Mutating a minibinder against a DUF5133 domain-containing protein

The target was a DUF5133 domain-containing protein: MLMAHPAVLEELLRRYEELRTRHGEAAARQLEDVSYTLCVSTGTRDIAAALTVARDQLRRSAPRRDDVVSA

The starting design was an 81-residue minibinder: SVIRRATVRLELDGEEFEITMELYDDEPPGMEVEEFTLPDGKTYNVYYPYRREGDTVRVVFTITDENFRLLALFRRDPELQ

Folding the sequences together gives this model.
């Protein structure tokens, strides 16, 4: 299975979240580019689907946040 | 499947570098990161997933430093040979 490089995917998601709250033509252009890259990286053609897939892929490849188990 | 090579010139922080990429018609684009060391001795990661768009290929080059911090995005639309 083809899978995007986790570190790059994580950085793209971080950038997407930053850009979606900014205004201006430069931010909109960068958001478009990041969104396209996320879509291609996840095999989707819709940014909502891309975000879902990318986040799921990162969850599967990252250490769990509760590896210090309280129960 | 058809392999095409495209050479793209990019500029980052006043340094110009060239990326040669291989394009495939019948598979999803490569998802690997390529390392490039420029004459200034700095290493960058380049990630360039692409998708065929009719007679062209749309590529957004994601350039990161060695710690995967995003430095730049460059859109290029090389035409299929």

The site lay mostly on the target's helices, where Val8, Leu12, Tyr36, Thr37 and Val40 offered a largely nonpolar surface, accompanied by charged Glu11, Arg15, Asp33 and Arg45. The binder met it with several strands and a loop. Every structure and effect on binding here came from computation, and none was measured. Mutations always refer to the binder, and the residues they touch belong to the target. The starting design was our first running best.

1. We begin with M31F, V33L and P49N, all on strands. Met31 rested against target Met3 and Ser41, Val33 against His5, and Pro49 against Thr37 and Val40. Swapped into the running best, these mutations severely impaired predicted binding. Phe31 touched Ala4 and Ser41, Leu33 had no lasting contact, and Asn49 kept only Val40. Binder Tyr47 also lost Leu12, Thr37 and its hydrogen bond to Ser41, suggesting that the disturbance spread.

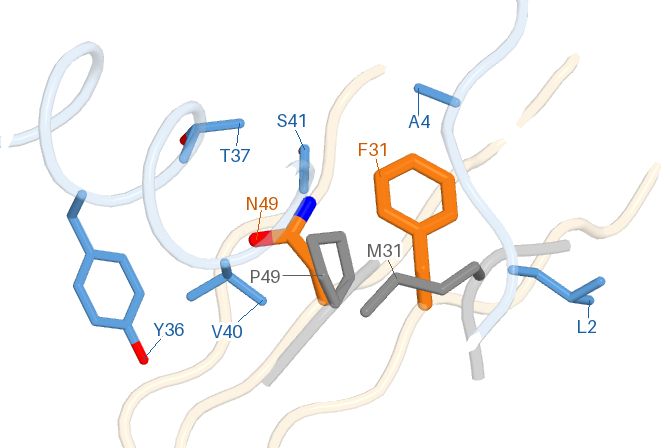
M31F and P49N near target Ala4, Thr37, Val40 and Ser41, with the old binder laid onto the new pose, old side chains gray, new ones orange and target residues blue. In every panel, a dashed line is a polar contact in that particular model; some don't hold up in repeat predictions, and the text doesn't count them.

2. Next came P29Y, L70W and L73V. Loop residue Leu70 lay against target Glu11 and Arg15, with a backbone hydrogen bond to Glu11; Pro29 grazed Leu2 and Val40, and Leu73 grazed Gln30 and Val34. Under this variant, interaction was predicted to be strongly disfavoured. No reliable pose emerged, so crowding by the bulky tryptophan is only a guess.

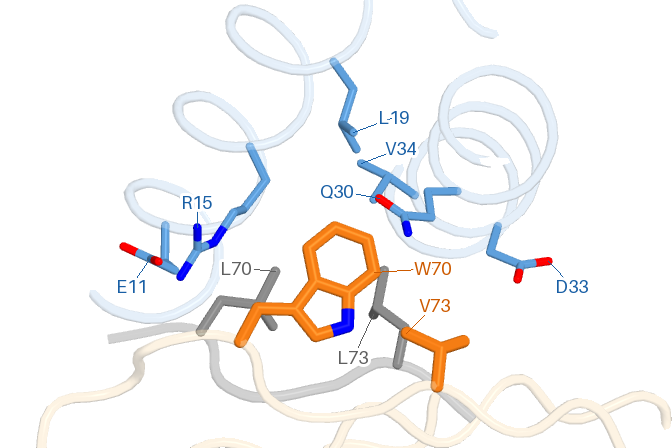
L70W and L73V near target Glu11, Arg15, Gln30 and Val34.

3. R69F and L70E changed the loop where Arg69 brushed target Glu11 and Leu70 met Glu11 and Arg15. Introduced into the running best, they produced a large loss in computed binding. The binder could not be placed with confidence. Removing a positive charge and adding a negative one beside Glu11 may have caused repulsion.

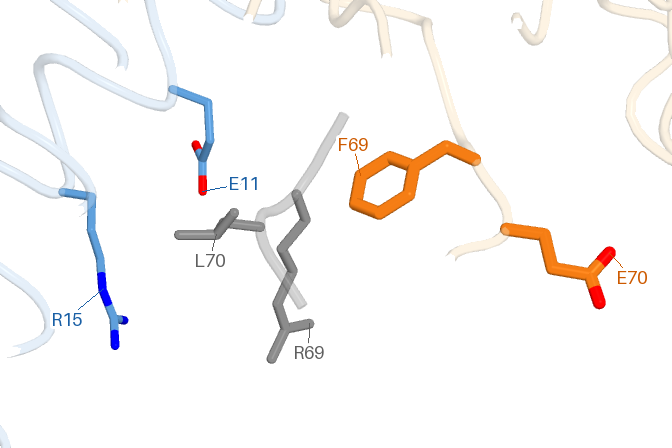
L70E and R69F, laid onto the earlier pose, near target Glu11 and Arg15.

4. P49Q, Y50W and R58I involved neighbouring strands. Pro49 covered target Thr37 and Val40, Tyr50 skimmed Tyr36 and Val40, and Arg58 held Tyr36 through packing and a backbone hydrogen bond. The computed verdict was strongly destabilizing for binding. The pose was uncertain, though polar glutamine might have fitted poorly against Val40.

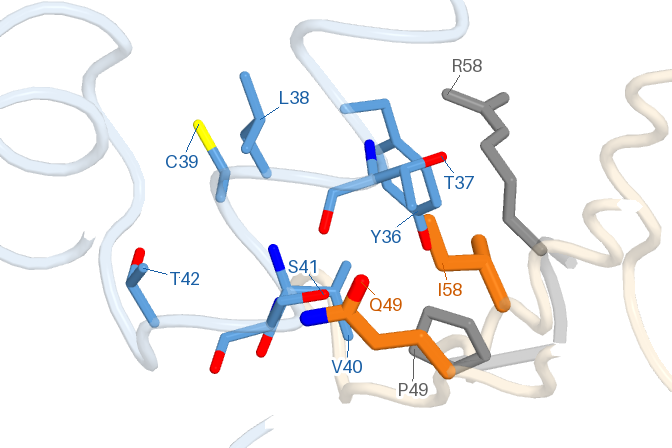
P49Q and R58I, laid onto the earlier pose, near target Tyr36, Thr37 and Val40.

5. M31L and R75Y replaced the methionine against target Met3 and Ser41, and an arginine that formed a salt bridge with Asp33 while sitting near the target's like-charged Arg29. The modelled complex was likely much looser than with the running best. It had no dependable geometry, but losing the salt bridge was one plausible cost.

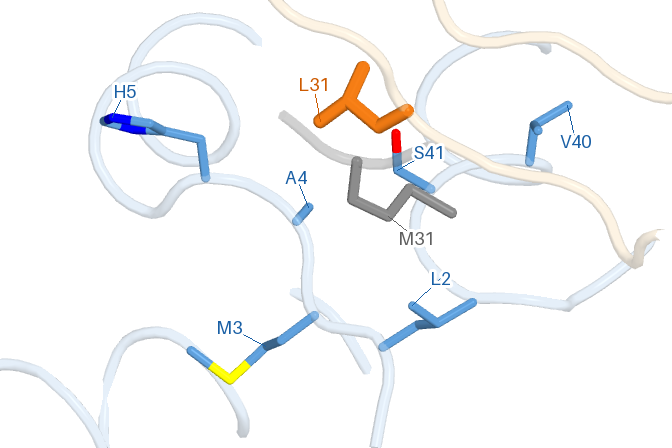
M31L, laid onto the earlier pose, near target Met3, Ala4 and Ser41.

6. V33Y, P49A and L70M altered three contact points: Val33 on target His5, Pro49 on Thr37 and Val40, and Leu70 on Glu11 and Arg15. With these mutations, predicted binding came out stronger, and the variant became the running best. Each new residue kept its predecessor's partners, while binder Leu73 settled onto Asp33 and Val34 and binder Tyr47 lost Leu12. Small alanine and flexible methionine perhaps let the sheet seat better, though no single mutation can take the credit.

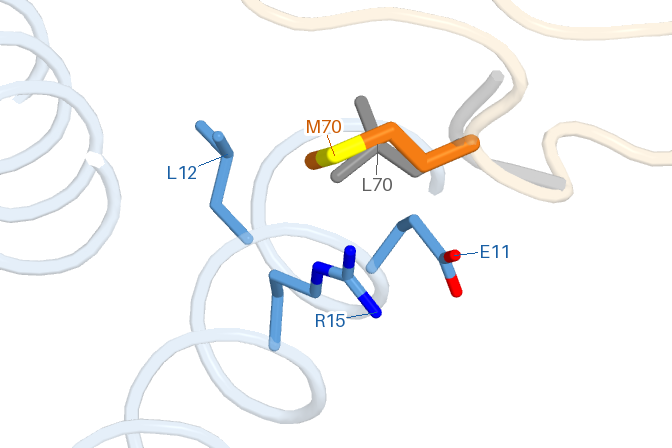
L70M near target Glu11, Leu12 and Arg15.

7. G30V, L73H and F74E followed. Leu73 lay on target Asp33 and Val34, while Gly30 just reached Val40 and Phe74 just reached Asp33. Swapped into the running best, the trio impaired predicted binding. His73 kept both partners and added a hydrogen bond to Thr37. Burying a polar ring, or putting glutamate near Asp33, may have cost more than that bond returned.

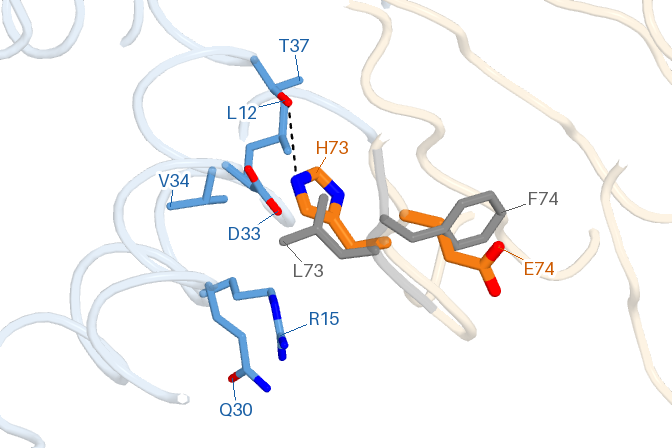
L73H and F74E near target Asp33, Val34 and Thr37.

8. Y47G and L73N replaced the tyrosine on target Val8 and the leucine on Asp33 and Val34. Under this variant, the modelled interaction was heavily disfavoured. Gly47 made no stable contact, and binder Arg51 and Arg58 lost their backbone hydrogen bonds to Tyr36. Asn73 hydrogen-bonded to Thr37 and the Val34 backbone, but new polar bonds apparently could not make up for the losses.

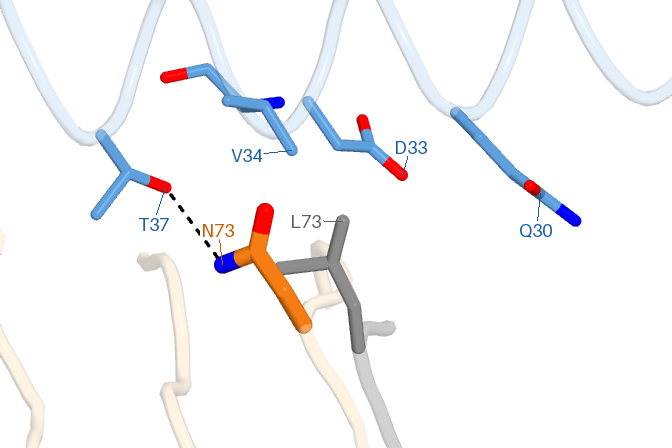
L73N near target Asp33, Val34 and Thr37.

9. Then came E32W, Y33F and R69L. Glu32 brushed target Leu2, Tyr33 leaned on His5, and Arg69 sat near the similarly charged Arg14. Introduced together, they produced a loss in predicted binding. Trp32 gained packing on Leu2, but Phe33 and Leu69 held no steady contact, and binder Met70 lost its backbone hydrogen bond to Glu11. Those losses may have outweighed any relief of repulsion.

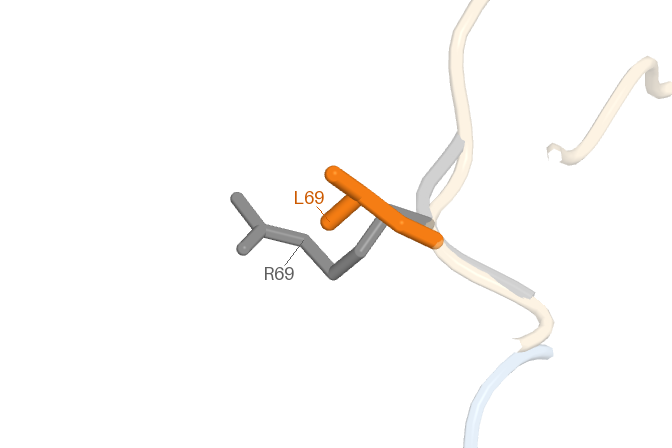
R69L, with the old binder laid onto the new pose and no target residue close enough to draw.

10. M31Y, F68R and R75H spanned the interface. Met31 touched target Ala4 and Ser41, loop residue Phe68 covered His5, Ala7 and Val8, and Arg75 made salt bridges with Glu32 and Asp33. The prediction was a large destabilization of binding. The pose shifted: Tyr31 moved onto Leu2, Met3 and Ala4, Arg68 hydrogen-bonded to His5 but left Val8, and His75 hydrogen-bonded to Asp33. These bonds were probably poor substitutes for salt bridges and nonpolar cover.

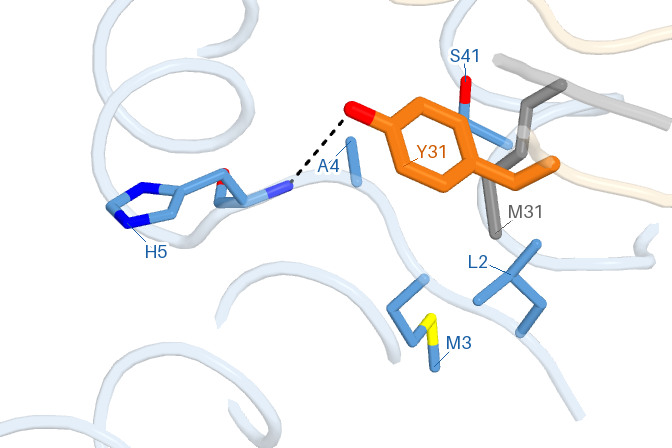
M31Y near target Leu2, Met3, Ala4 and Ser41.

11. F68S, R69P and R75D replaced the ring over target His5, Ala7 and Val8, the arginine near Arg14, and the arginine paired with Glu32 and Asp33. The complex was predicted to be far looser than with the running best. No trustworthy pose resulted, but aspartate facing two acidic residues could have been repelled, and proline could have distorted the loop.

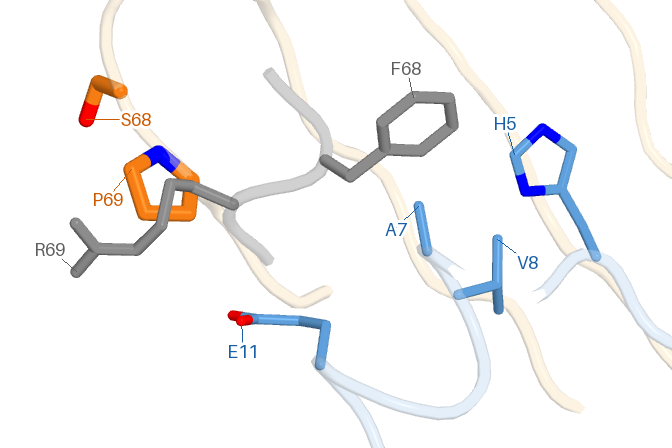
R69P and F68S, laid onto the earlier pose, near target His5, Ala7, Val8 and Glu11.

12. Consider R51Q and M70K. Arg51 stretched across target Tyr36, Val40 and Arg45, with backbone-mediated hydrogen bonds to Tyr36, Cys39 and Thr44, while Met70 lay on Glu11 and Arg15. With this pair, computed binding came out much weaker. The placement was unresolved; glutamine may have lacked arginine's reach, and lysine may have been unwelcome beside Arg15.

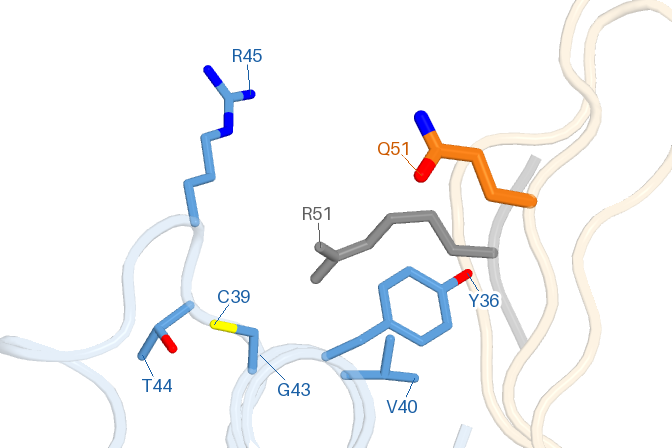
R51Q near target Tyr36, Val40, Thr44 and Arg45.

13. Y50Q, E53K and F68M changed two strand residues that skimmed target Tyr36, plus the phenylalanine on His5, Ala7 and Val8. Swapped in, they did not appreciably alter predicted binding, and the running best stayed. Gln50 remained peripheral, Lys53 had no lasting contact, and Met68 kept only Ala7. A smaller nonpolar residue seemed tolerable at 68, unless the other mutations compensated.

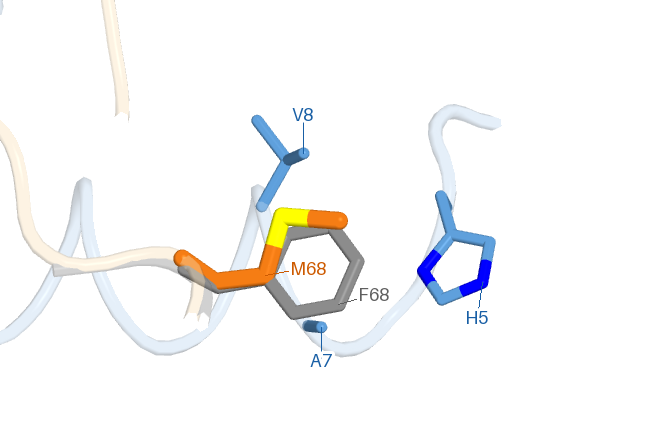
F68M near target His5, Ala7 and Val8.

14. E35R and F74I lay on strands, where Glu35 had no regular partner and Phe74 only brushed target Asp33. Under this variant, interaction was predicted to be favoured, making it the running best. Neither new residue touched the target steadily, and binder Arg51 lost its hydrogen bond to Cys39. The contacts did not explain the gain.

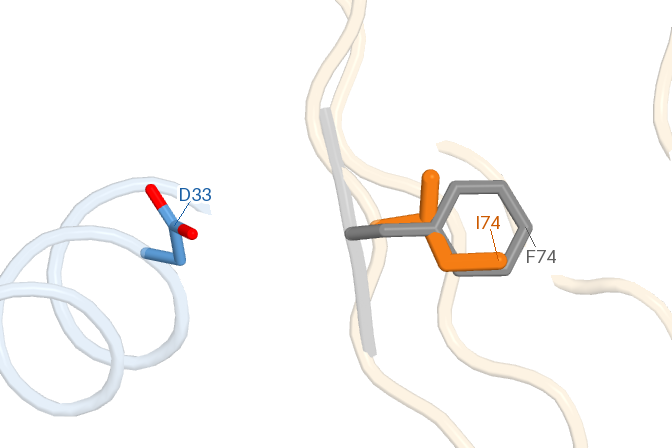
F74I near target Asp33.

15. V2P, Y24E and P29A changed two loop residues without stable target contacts and a strand proline that grazed Val40. Introduced into the running best, they produced a gain in computed binding and were carried forward. The new residues were no more engaged than the old, but binder Tyr33 picked up packing on His5, and binder Arg51 on Arg45. The benefit was presumably indirect.

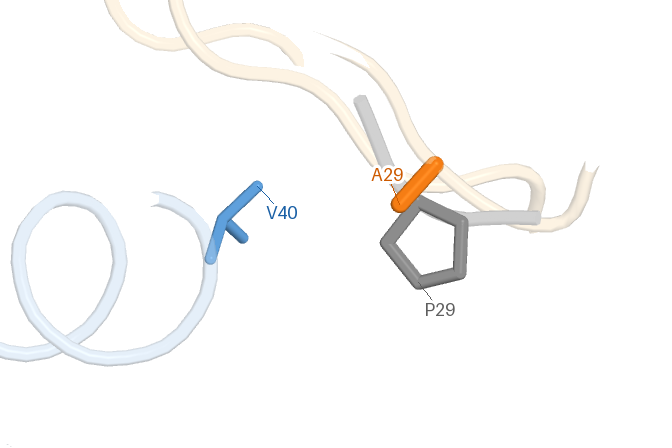
P29A near target Val40.

16. M31E, R51V and L73Y came next. Met31 nestled among target Leu2, Met3, Ala4 and Ser41; Arg51 engaged Tyr36, Val40, Thr44 and Arg45; and Leu73 covered Gln30, Asp33 and Val34. The modelled complex was likely far looser than with the running best. No pose was convincing; a buried charge, a shortened reach and extra bulk could each have contributed.

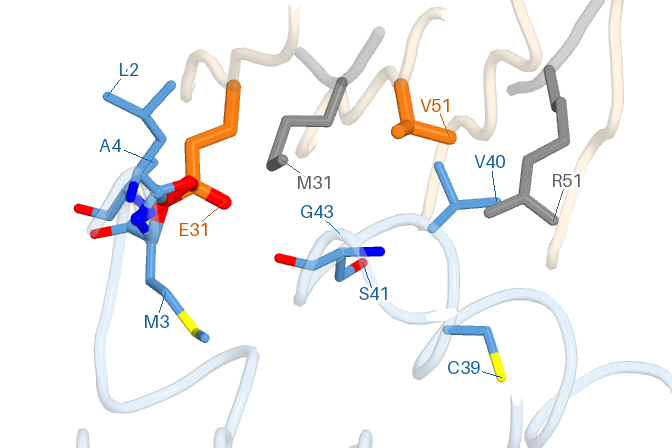
M31E and R51V near target Leu2, Met3, Ala4, Val40 and Ser41.

The overall best was variant 15, carrying V2P, Y24E, P29A, V33Y, E35R, P49A, L70M and F74I. Its interface was confidently modelled, and its predicted binding was far better than at the start.

Its sequence was: SPIRRATVRLELDGEEFEITMELEDDEPAGMEYERFTLPDGKTYNVYYAYRREGDTVRVVFTITDENFRMLALIRRDPELQ

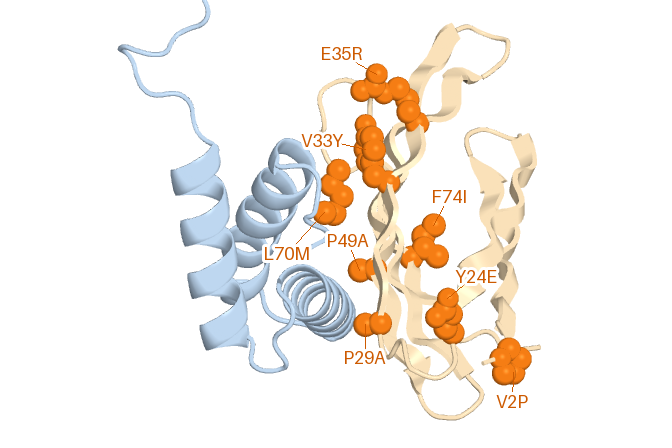
The final complex, with the target pale blue, the binder pale orange and side chains differing from the start as orange spheres.

So what did this target want? Mutations always came in groups, so these preferences are inferences. The predictions favoured nonpolar and aromatic cover from the binder: Met31 against target Leu2 to Ala4, Tyr33 and Phe68 over His5 and Val8, and Tyr47 across Val8, Leu12 and Thr37, with a hydrogen bond to Ser41. They also favoured compact Ala49 against Val40, flexible Met70 along Glu11, Leu12 and Arg15, and Leu73 on Val34. Binder arginines completed the interface, with Arg51 reaching from target Tyr36 to the Thr44 backbone, Arg58 on Tyr36, and Arg75 beside acidic Asp33.

The predictions disfavoured variants that replaced binder Met31, Tyr47 or those arginines, put polar residues at 49 or 73, or brought charge to 68 or 70. Extra hydrogen bonds did not rescue variants that gave up nonpolar side chains. The favoured designs preserved the character of the central contacts, and some of their predicted gains came from positions that scarcely touched the target.